# Minibinder swaps against nuclear transport factor 2

The target was nuclear transport factor 2 from Pelagomonadales.

Target sequence: MSADEVAKAFIPHYYNLFDTNREGLVSLFRETSSLTFEGDGPKTGVAQIMEKLRGLPPARDGATRKLTIECQPSVSQNAILVFCTGQIMARRAASALGFYSEVFQLVASAPGQYYLNNVMFRFNYA

Starting minibinder: MTEKELRKLFARALKKYGLGNNAEEFDEDDDDLSPYRIDKSHEEFDKAVRKIIKEYAEENADDEDLYDTLWEIYFFGQYIYRKYSKKAQ

Predicted starting complex, target first:
Amino acid sequence: MSADEVAKAFIPHYYNLFDTNREGLVSLFRETSSLTFEGDGPKTGVAQIMEKLRGLPPARDGATRKLTIECQPSVSQNAILVFCTGQIMARRAASALGFYSEVFQLVASAPGQYYLNNVMFRFNYA
Amino acid sequence: MTEKELRKLFARALKKYGLGNNAEEFDEDDDDLSPYRIDKSHEEFDKAVRKIIKEYAEENADDEDLYDTLWEIYFFGQYIYRKYSKKAQ
Repeated sequence: MSADEVAKAFIPHYYNLFDTNREGLVSLFRETSSLTFEGDGPKTGVAQIMEKLRGLPPARDGATRKLTIECQPSVSQNAILVFCTGQIMARRAASALGFYSEVFQLVASAPGQYYLNNVMFRFNYA
Repeated sequence: MTEKELRKLFARALKKYGLGNNAEEFDEDDDDLSPYRIDKSHEEFDKAVRKIIKEYAEENADDEDLYDTLWEIYFFGQYIYRKYSKKAQ
């Protein structure tokens, strides 16, 4: 699959886990992974990353997001840099609860198998 | 929740948890946070926002949009930290 195809499959899977089964995200990180959320970080390794993600507000079953996903090959053929913008949508109203930007670096551990080496997340304010 | 309601929620919380200078002098019913300065680290502030969220959830357990509101509170909390923190980015 191309980098674009990989990113456009991986990122929705990431958000689905985040919104419906957050503990499942543990499988997407490695001990070399780093995550920074709103300047709080970097958290390094699976334990610190999952501790941060658990501290965020509870998962919302049925959550909907409006996403843009742009990607480039990173510094190697086995890595993809992904820039995502998103709106977290209200469940009962046609409105966004919040806007954000998120950067991911996906790294291939094997053909067709990727993990998140880097994540940076920030809310966007009007 | 309206921005005014969110500002009042955070004004009360900032005073209650002592999250900045002059917390004891702050009028908790006022939605003007401009005199207030947060002097806690982001991690310490984030822990307080988690307490705000927990308390709101306990007091509003029958709200059918509760989890949406908890995310709105969290989203606004990060805005407040950015705007009123000594370590603003």

Every structure and binding effect described here came from computational prediction, not from measurement.

## The binder's helices 2 and 3 and the loop between them

Step 1, D46S/E64N/E72R, lowered predicted affinity, so the starting design remained the parent sequence. Binder S46 lost the aspartate's salt bridge to target K52. In the binder's loop, N64 gave up a salt bridge to target R92 and a backbone hydrogen bond with target R91, while R72 still lay against target L97. Removing acids that paired with basic target residues probably contributed.

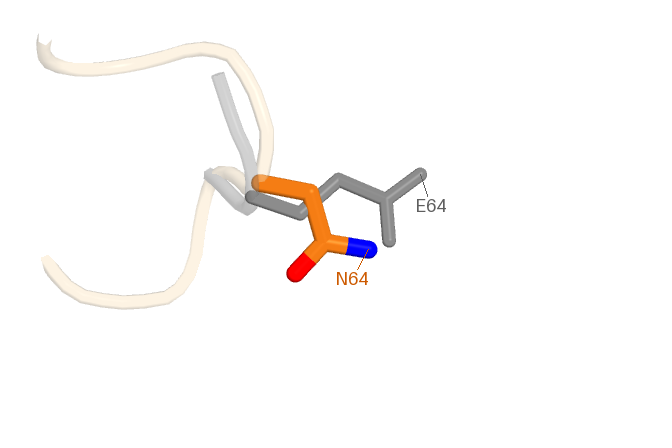
E64N, with the old binder laid onto the new pose and no target residue near enough to draw; close-ups show old side chains in gray, new ones in orange and target residues in blue. Dashes in these pictures mark polar contacts in a single prediction; a bond that most other predictions lack is treated as absent in the text.

Step 2, G20D/Y79G/I80L, left computed binding about level and was not kept. Binder positions 20 and 80 had no stable target contact before or after. G79 lost the ring that had rested on target Y125 but retained the backbone hydrogen bond to it, suggesting that the ring was dispensable.

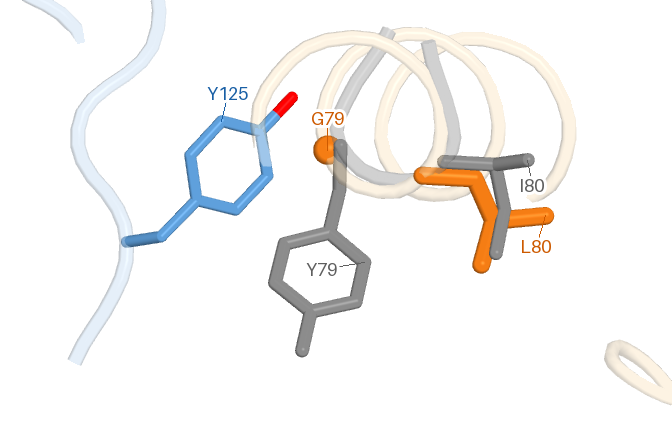
Y79G and I80L beside target Y125.

## The target surface around F37, E38 and F123

In step 3, Y74S/R82K/Q89V underperformed badly in silico. No reliable pose emerged, so the new contacts were unknown. In the parent sequence, Y74 on helix 3 had covered target F37, L56, P57 and F123, a nonpolar patch that serine would struggle to fill. Binder R82 had formed a salt bridge with target E38 and a hydrogen bond to the target's F123 backbone. Either swap could have been costly; binder Q89 had made no lasting contact.

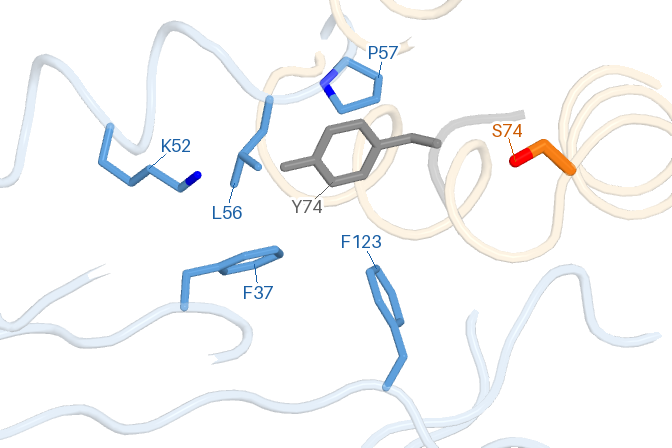
Y74S laid onto the earlier design's pose, with target F37, K52, L56, P57 and F123.

Computed binding also fell sharply with R50I/L70F/R82K in step 4. Binder I50 only grazed target G55, which the arginine had leaned on, and F70 still met target P58. K82 kept the positive charge yet lost both the salt bridge to target E38 and the hydrogen bond to target F123. Arginine's longer reach and broad guanidinium group may have mattered more than charge alone.

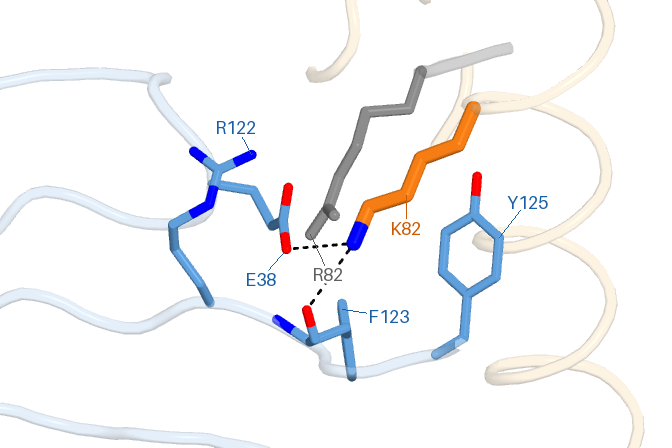
R82K among target E38, R122, F123 and Y125.

Step 5, Y74F/R82M/Q89W, gave a lower predicted affinity. Binder F74 touched the same nonpolar residues as the tyrosine, and W89 stayed off the target. M82 retained only contact with target Y125, and binder F75 and Y79 lost their backbone hydrogen bonds to that residue. This pointed toward position 82, although the swap was not isolated.

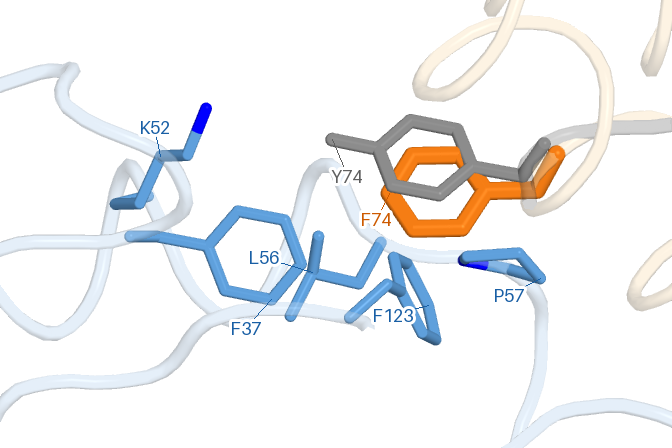
Y74F with target F37, K52, L56, P57 and F123.

## The target's arginine-bearing loops and P57–P58

With D65P/D68G/L70A in step 6, computed binding went down steeply. Binder P65 could not maintain the salt bridge to target R92. On helix 3, G68 lost a salt bridge to target R60 and a hydrogen bond to the target's R91 backbone, and A70 only brushed target P57 and P58. Lost charge pairing, thinner packing and glycine's poor helix propensity were all plausible causes.

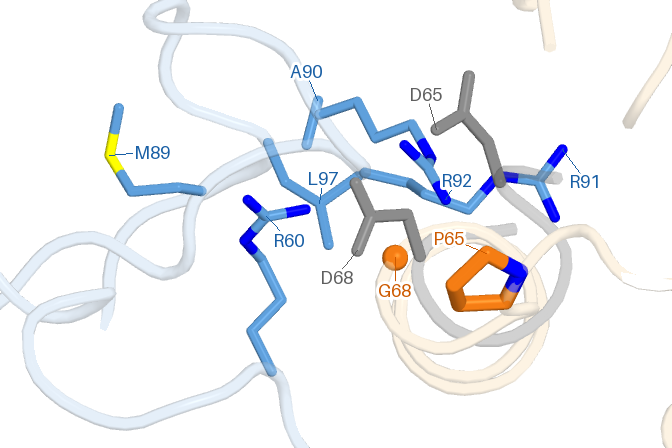
D68G and D65P near target R60, A90, R91, R92 and L97.

Step 7, R50H/E64K/R82K, underperformed the parent sequence by a wide margin in silico. The complex was too uncertain to show what became of binder position 50's contact with target G55, or of any other. K64 replaced an acid paired with target R92, which would be expected to cause repulsion, and K82 again removed the arginine that engaged target E38.

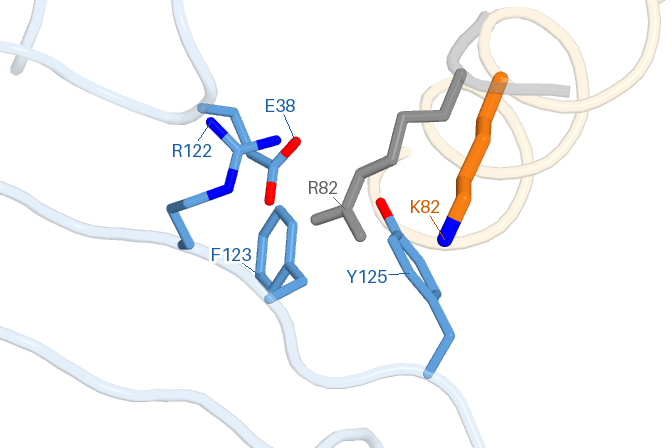
R82K with target E38, R122, F123 and Y125.

Predicted affinity was essentially unchanged by R50Y/Y74I/Y79F in step 8, and the parent sequence stayed. On helix 2, binder Y50 removed a positive charge near target K52 and hydrogen-bonded to that residue's backbone. I74 held target P57 and F123 but no longer reached F37 or L56, while F79 preserved the contacts with target Y125. Gains and losses may have cancelled, and position 74 apparently tolerated a nonaromatic hydrophobe.

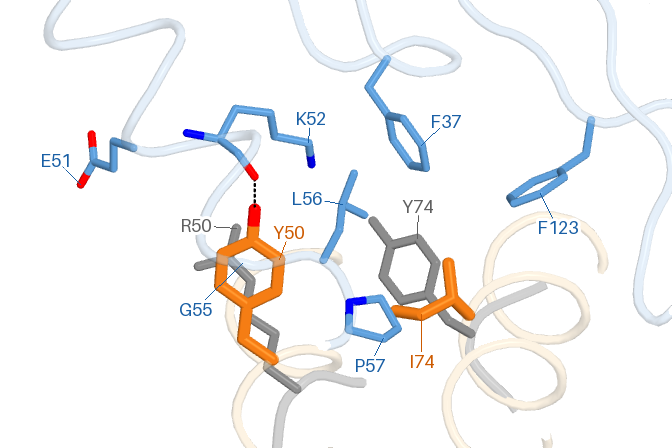
Y74I and R50Y with target F37, K52, G55, L56, P57 and F123.

Step 9, I53A/L70R/K87L, brought computed binding down. Binder A53 lost a marginal touch on target P57, R70 still lay on target P58, and position 87 remained outside the interface. These small changes did not explain the result well, though binder W71 also lost contact with target F18, and binder H42 its hydrogen bond to target E38.

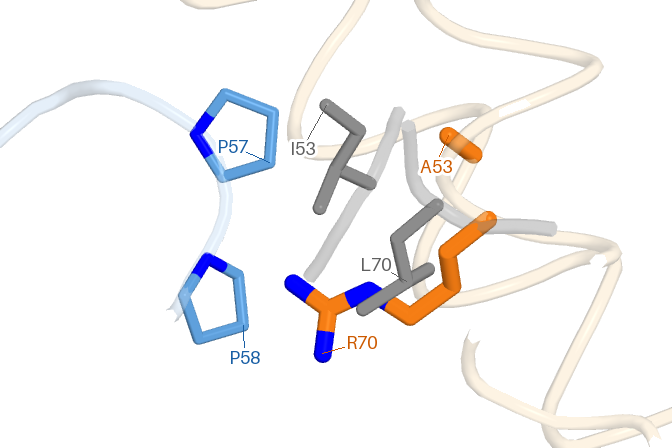
L70R and I53A beside target P57 and P58.

## The target surface from R92 and L97 to Y125

Predicted affinity was much lower for E64K/R82E/Q89M in step 10. Binder K64 left target R92, and M89 made no stable contact. E82 formed a salt bridge with target R122 but put a negative charge beside target E38, and the binder's backbone hydrogen bonds to target Y125 disappeared. The new charge pair seemingly could not offset these losses.

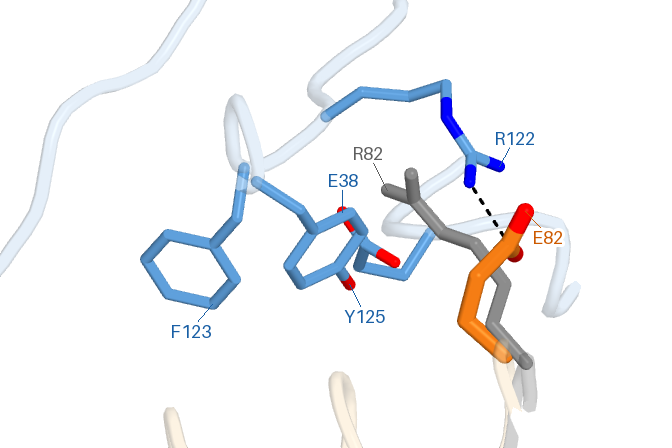
R82E among target E38, R122, F123 and Y125.

In step 11, Y67W/L70K/F75I outperformed the parent sequence in silico and replaced it. Binder Y67 had rested on target P58 and R60; W67 hydrogen-bonded to the P58 backbone and spread across target R60, R91 and L97. K70 stayed on target P58. I75 traded target G98 for L97 while keeping F123 and Y125. Binder E64 and D65 lost their salt bridges to target R92, which instead paired with binder D68 and E72. Broader packing around target L97 may have helped, but no single swap could be credited.

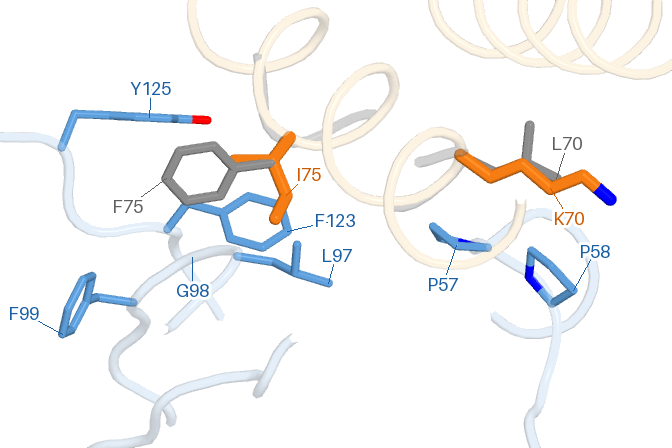
F75I and L70K with target P57, P58, L97, G98, F123 and Y125.

Against this new parent sequence, step 12, D68Y/Y79S/R82E, sent computed binding far down. Binder Y68 touched target A90, A93 and L97 but lacked the aspartate's salt bridge to target R92 and its hydrogen bonds to that loop's backbone. S79 lost its backbone hydrogen bond to target Y125, and E82 again sat near target E38. Disrupted polar contacts at both ends of helix 3 were a likely cause.

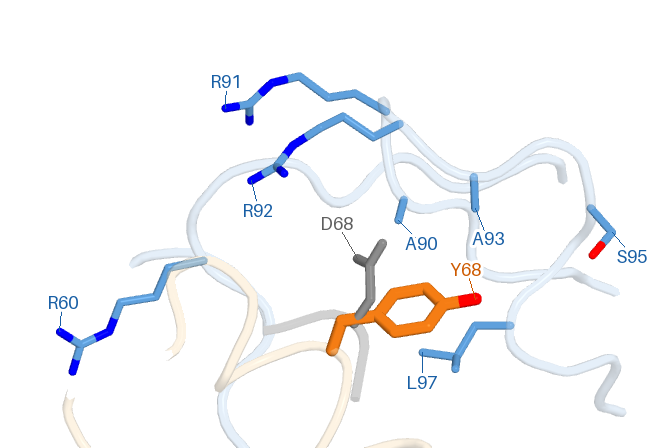
D68Y with target R60, A90, R91, R92, A93 and L97.

Step 13, W67Q/K70Q/E72Q, raised predicted affinity and became the parent sequence. Binder Q67 gave up the hydrogen bond to target P58 but bonded to both the side chain and backbone of target D61, a good match for an amide. Q70 remained on target P58, and Q72 kept target L97 while losing the salt bridge to R92. Binder D65 paired with target R92 again, D68 with target R60, and W71 regained its hydrogen bond to target P58. The gain may have come from this rearranged polar network as a whole.

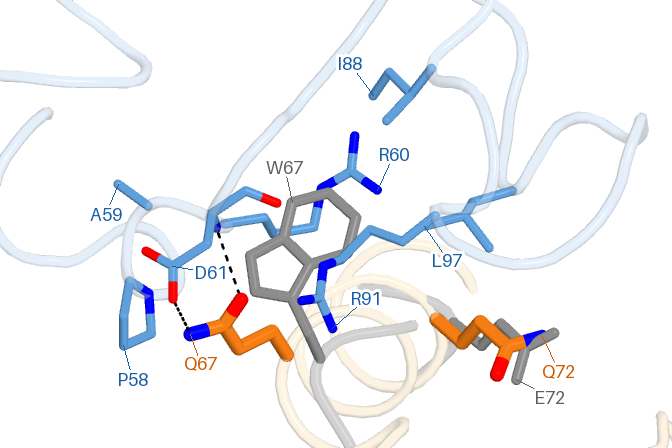
W67Q and E72Q with target P58, R60, D61, R91 and L97.

## The target surface from K52 to P58 and the adjoining strands

D46E/Q70S/I75H, in step 14, underperformed heavily in silico. Binder E46 kept the salt bridge to target K52 but approached the like-charged target D40. S70 scarcely reached target P58. H75 shifted from target L97 to G98, as the earlier phenylalanine had been placed, but brought a polar ring against target F123 and Y125. Each could have contributed.

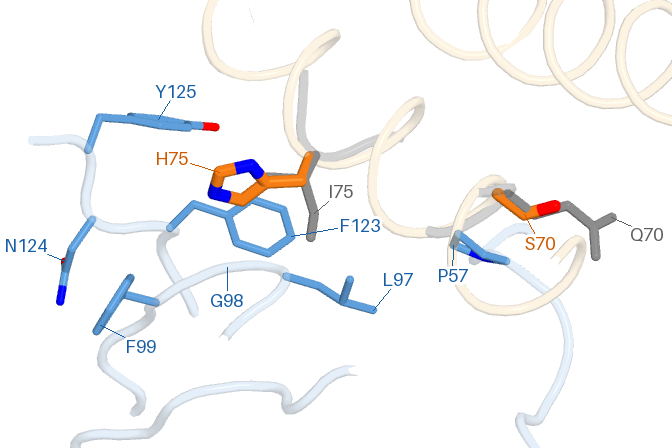
I75H and Q70S with target P57, L97, G98, F123 and Y125.

Computed binding held about steady with R50Q/T69I/Q70L in step 15, and the swaps were dropped. Binder Q50 added a hydrogen bond to the backbone of target G55, I69 stayed clear of the target, and L70 met target P58 as glutamine had. Position 70 seemed to accept either a polar or a nonpolar side chain of this size.

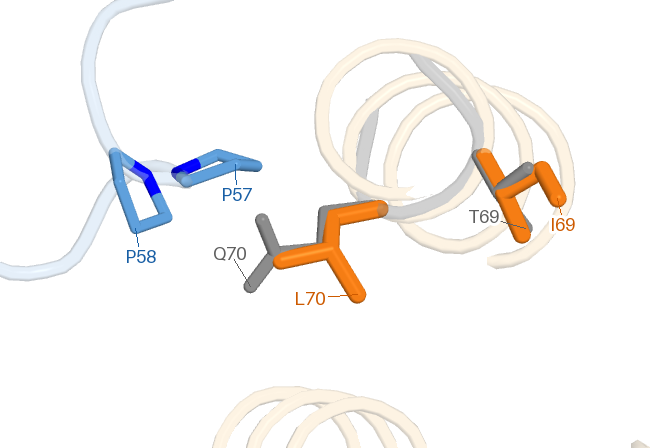
Q70L and T69I beside target P57 and P58.

Step 16, R50L/Y74E/R82D, left predicted affinity far lower. The binder shifted on the target, and L50 lost target G55. E74 retained only target P57 from the nonpolar patch, a poor setting for a charge. D82 paired with target K52 near the acidic D40, while binder D46 lost its own salt bridge to K52. The two new acids probably helped to unseat the original pose.

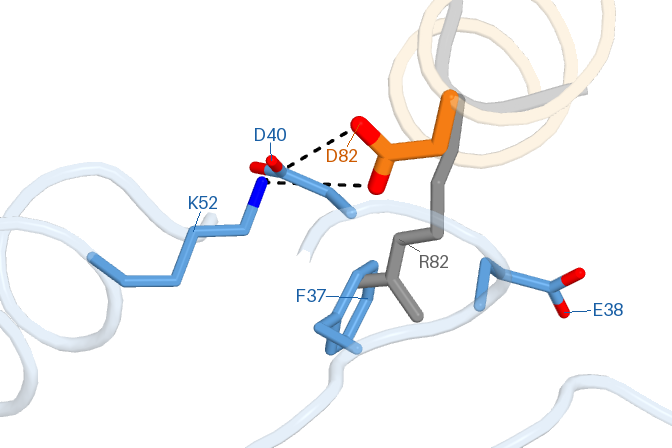
R82D, with the old binder laid onto the new pose, near target F37, E38, D40 and K52.

## The interface as a whole

The best design came from step 13 and differed from the start by Y67Q/L70Q/E72Q/F75I. It outperformed the start in silico, with a confidently predicted interface.

Final sequence: MTEKELRKLFARALKKYGLGNNAEEFDEDDDDLSPYRIDKSHEEFDKAVRKIIKEYAEENADDEDLQDTQWQIYIFGQYIYRKYSKKAQ

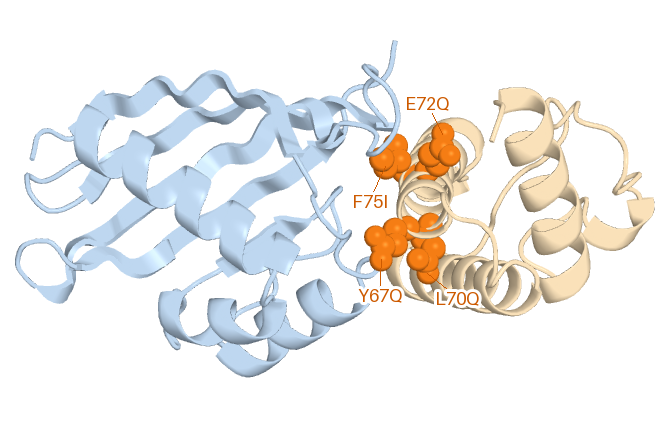
The final complex, with the target in pale blue, the binder in pale orange and side chains that differ from the start as orange spheres.

The predictions favored a hydrophobic core on binder helix 3: W71 (never varied) against target F18 and P57, a sizeable hydrophobe at 74 over target P57 and F123, and isoleucine or phenylalanine at 75 against target F123 and Y125. Around it, they favored binder R82 facing target E38, acids at 64, 65 and 68 facing target R60 and R92, and D46 facing target K52. Glutamine suited binder positions 67, beside target D61, 70, on target P58, and 72, on target L97. Binder positions 50 and 79 appeared more permissive.

Predicted affinity was lower in every design that replaced binder R82, even with lysine, removed the acid at 64 or 68, shrank 70 to alanine or serine, or put serine or glutamate at 74 or histidine at 75. The predictions argued for avoiding these swaps, though each was tested only alongside others.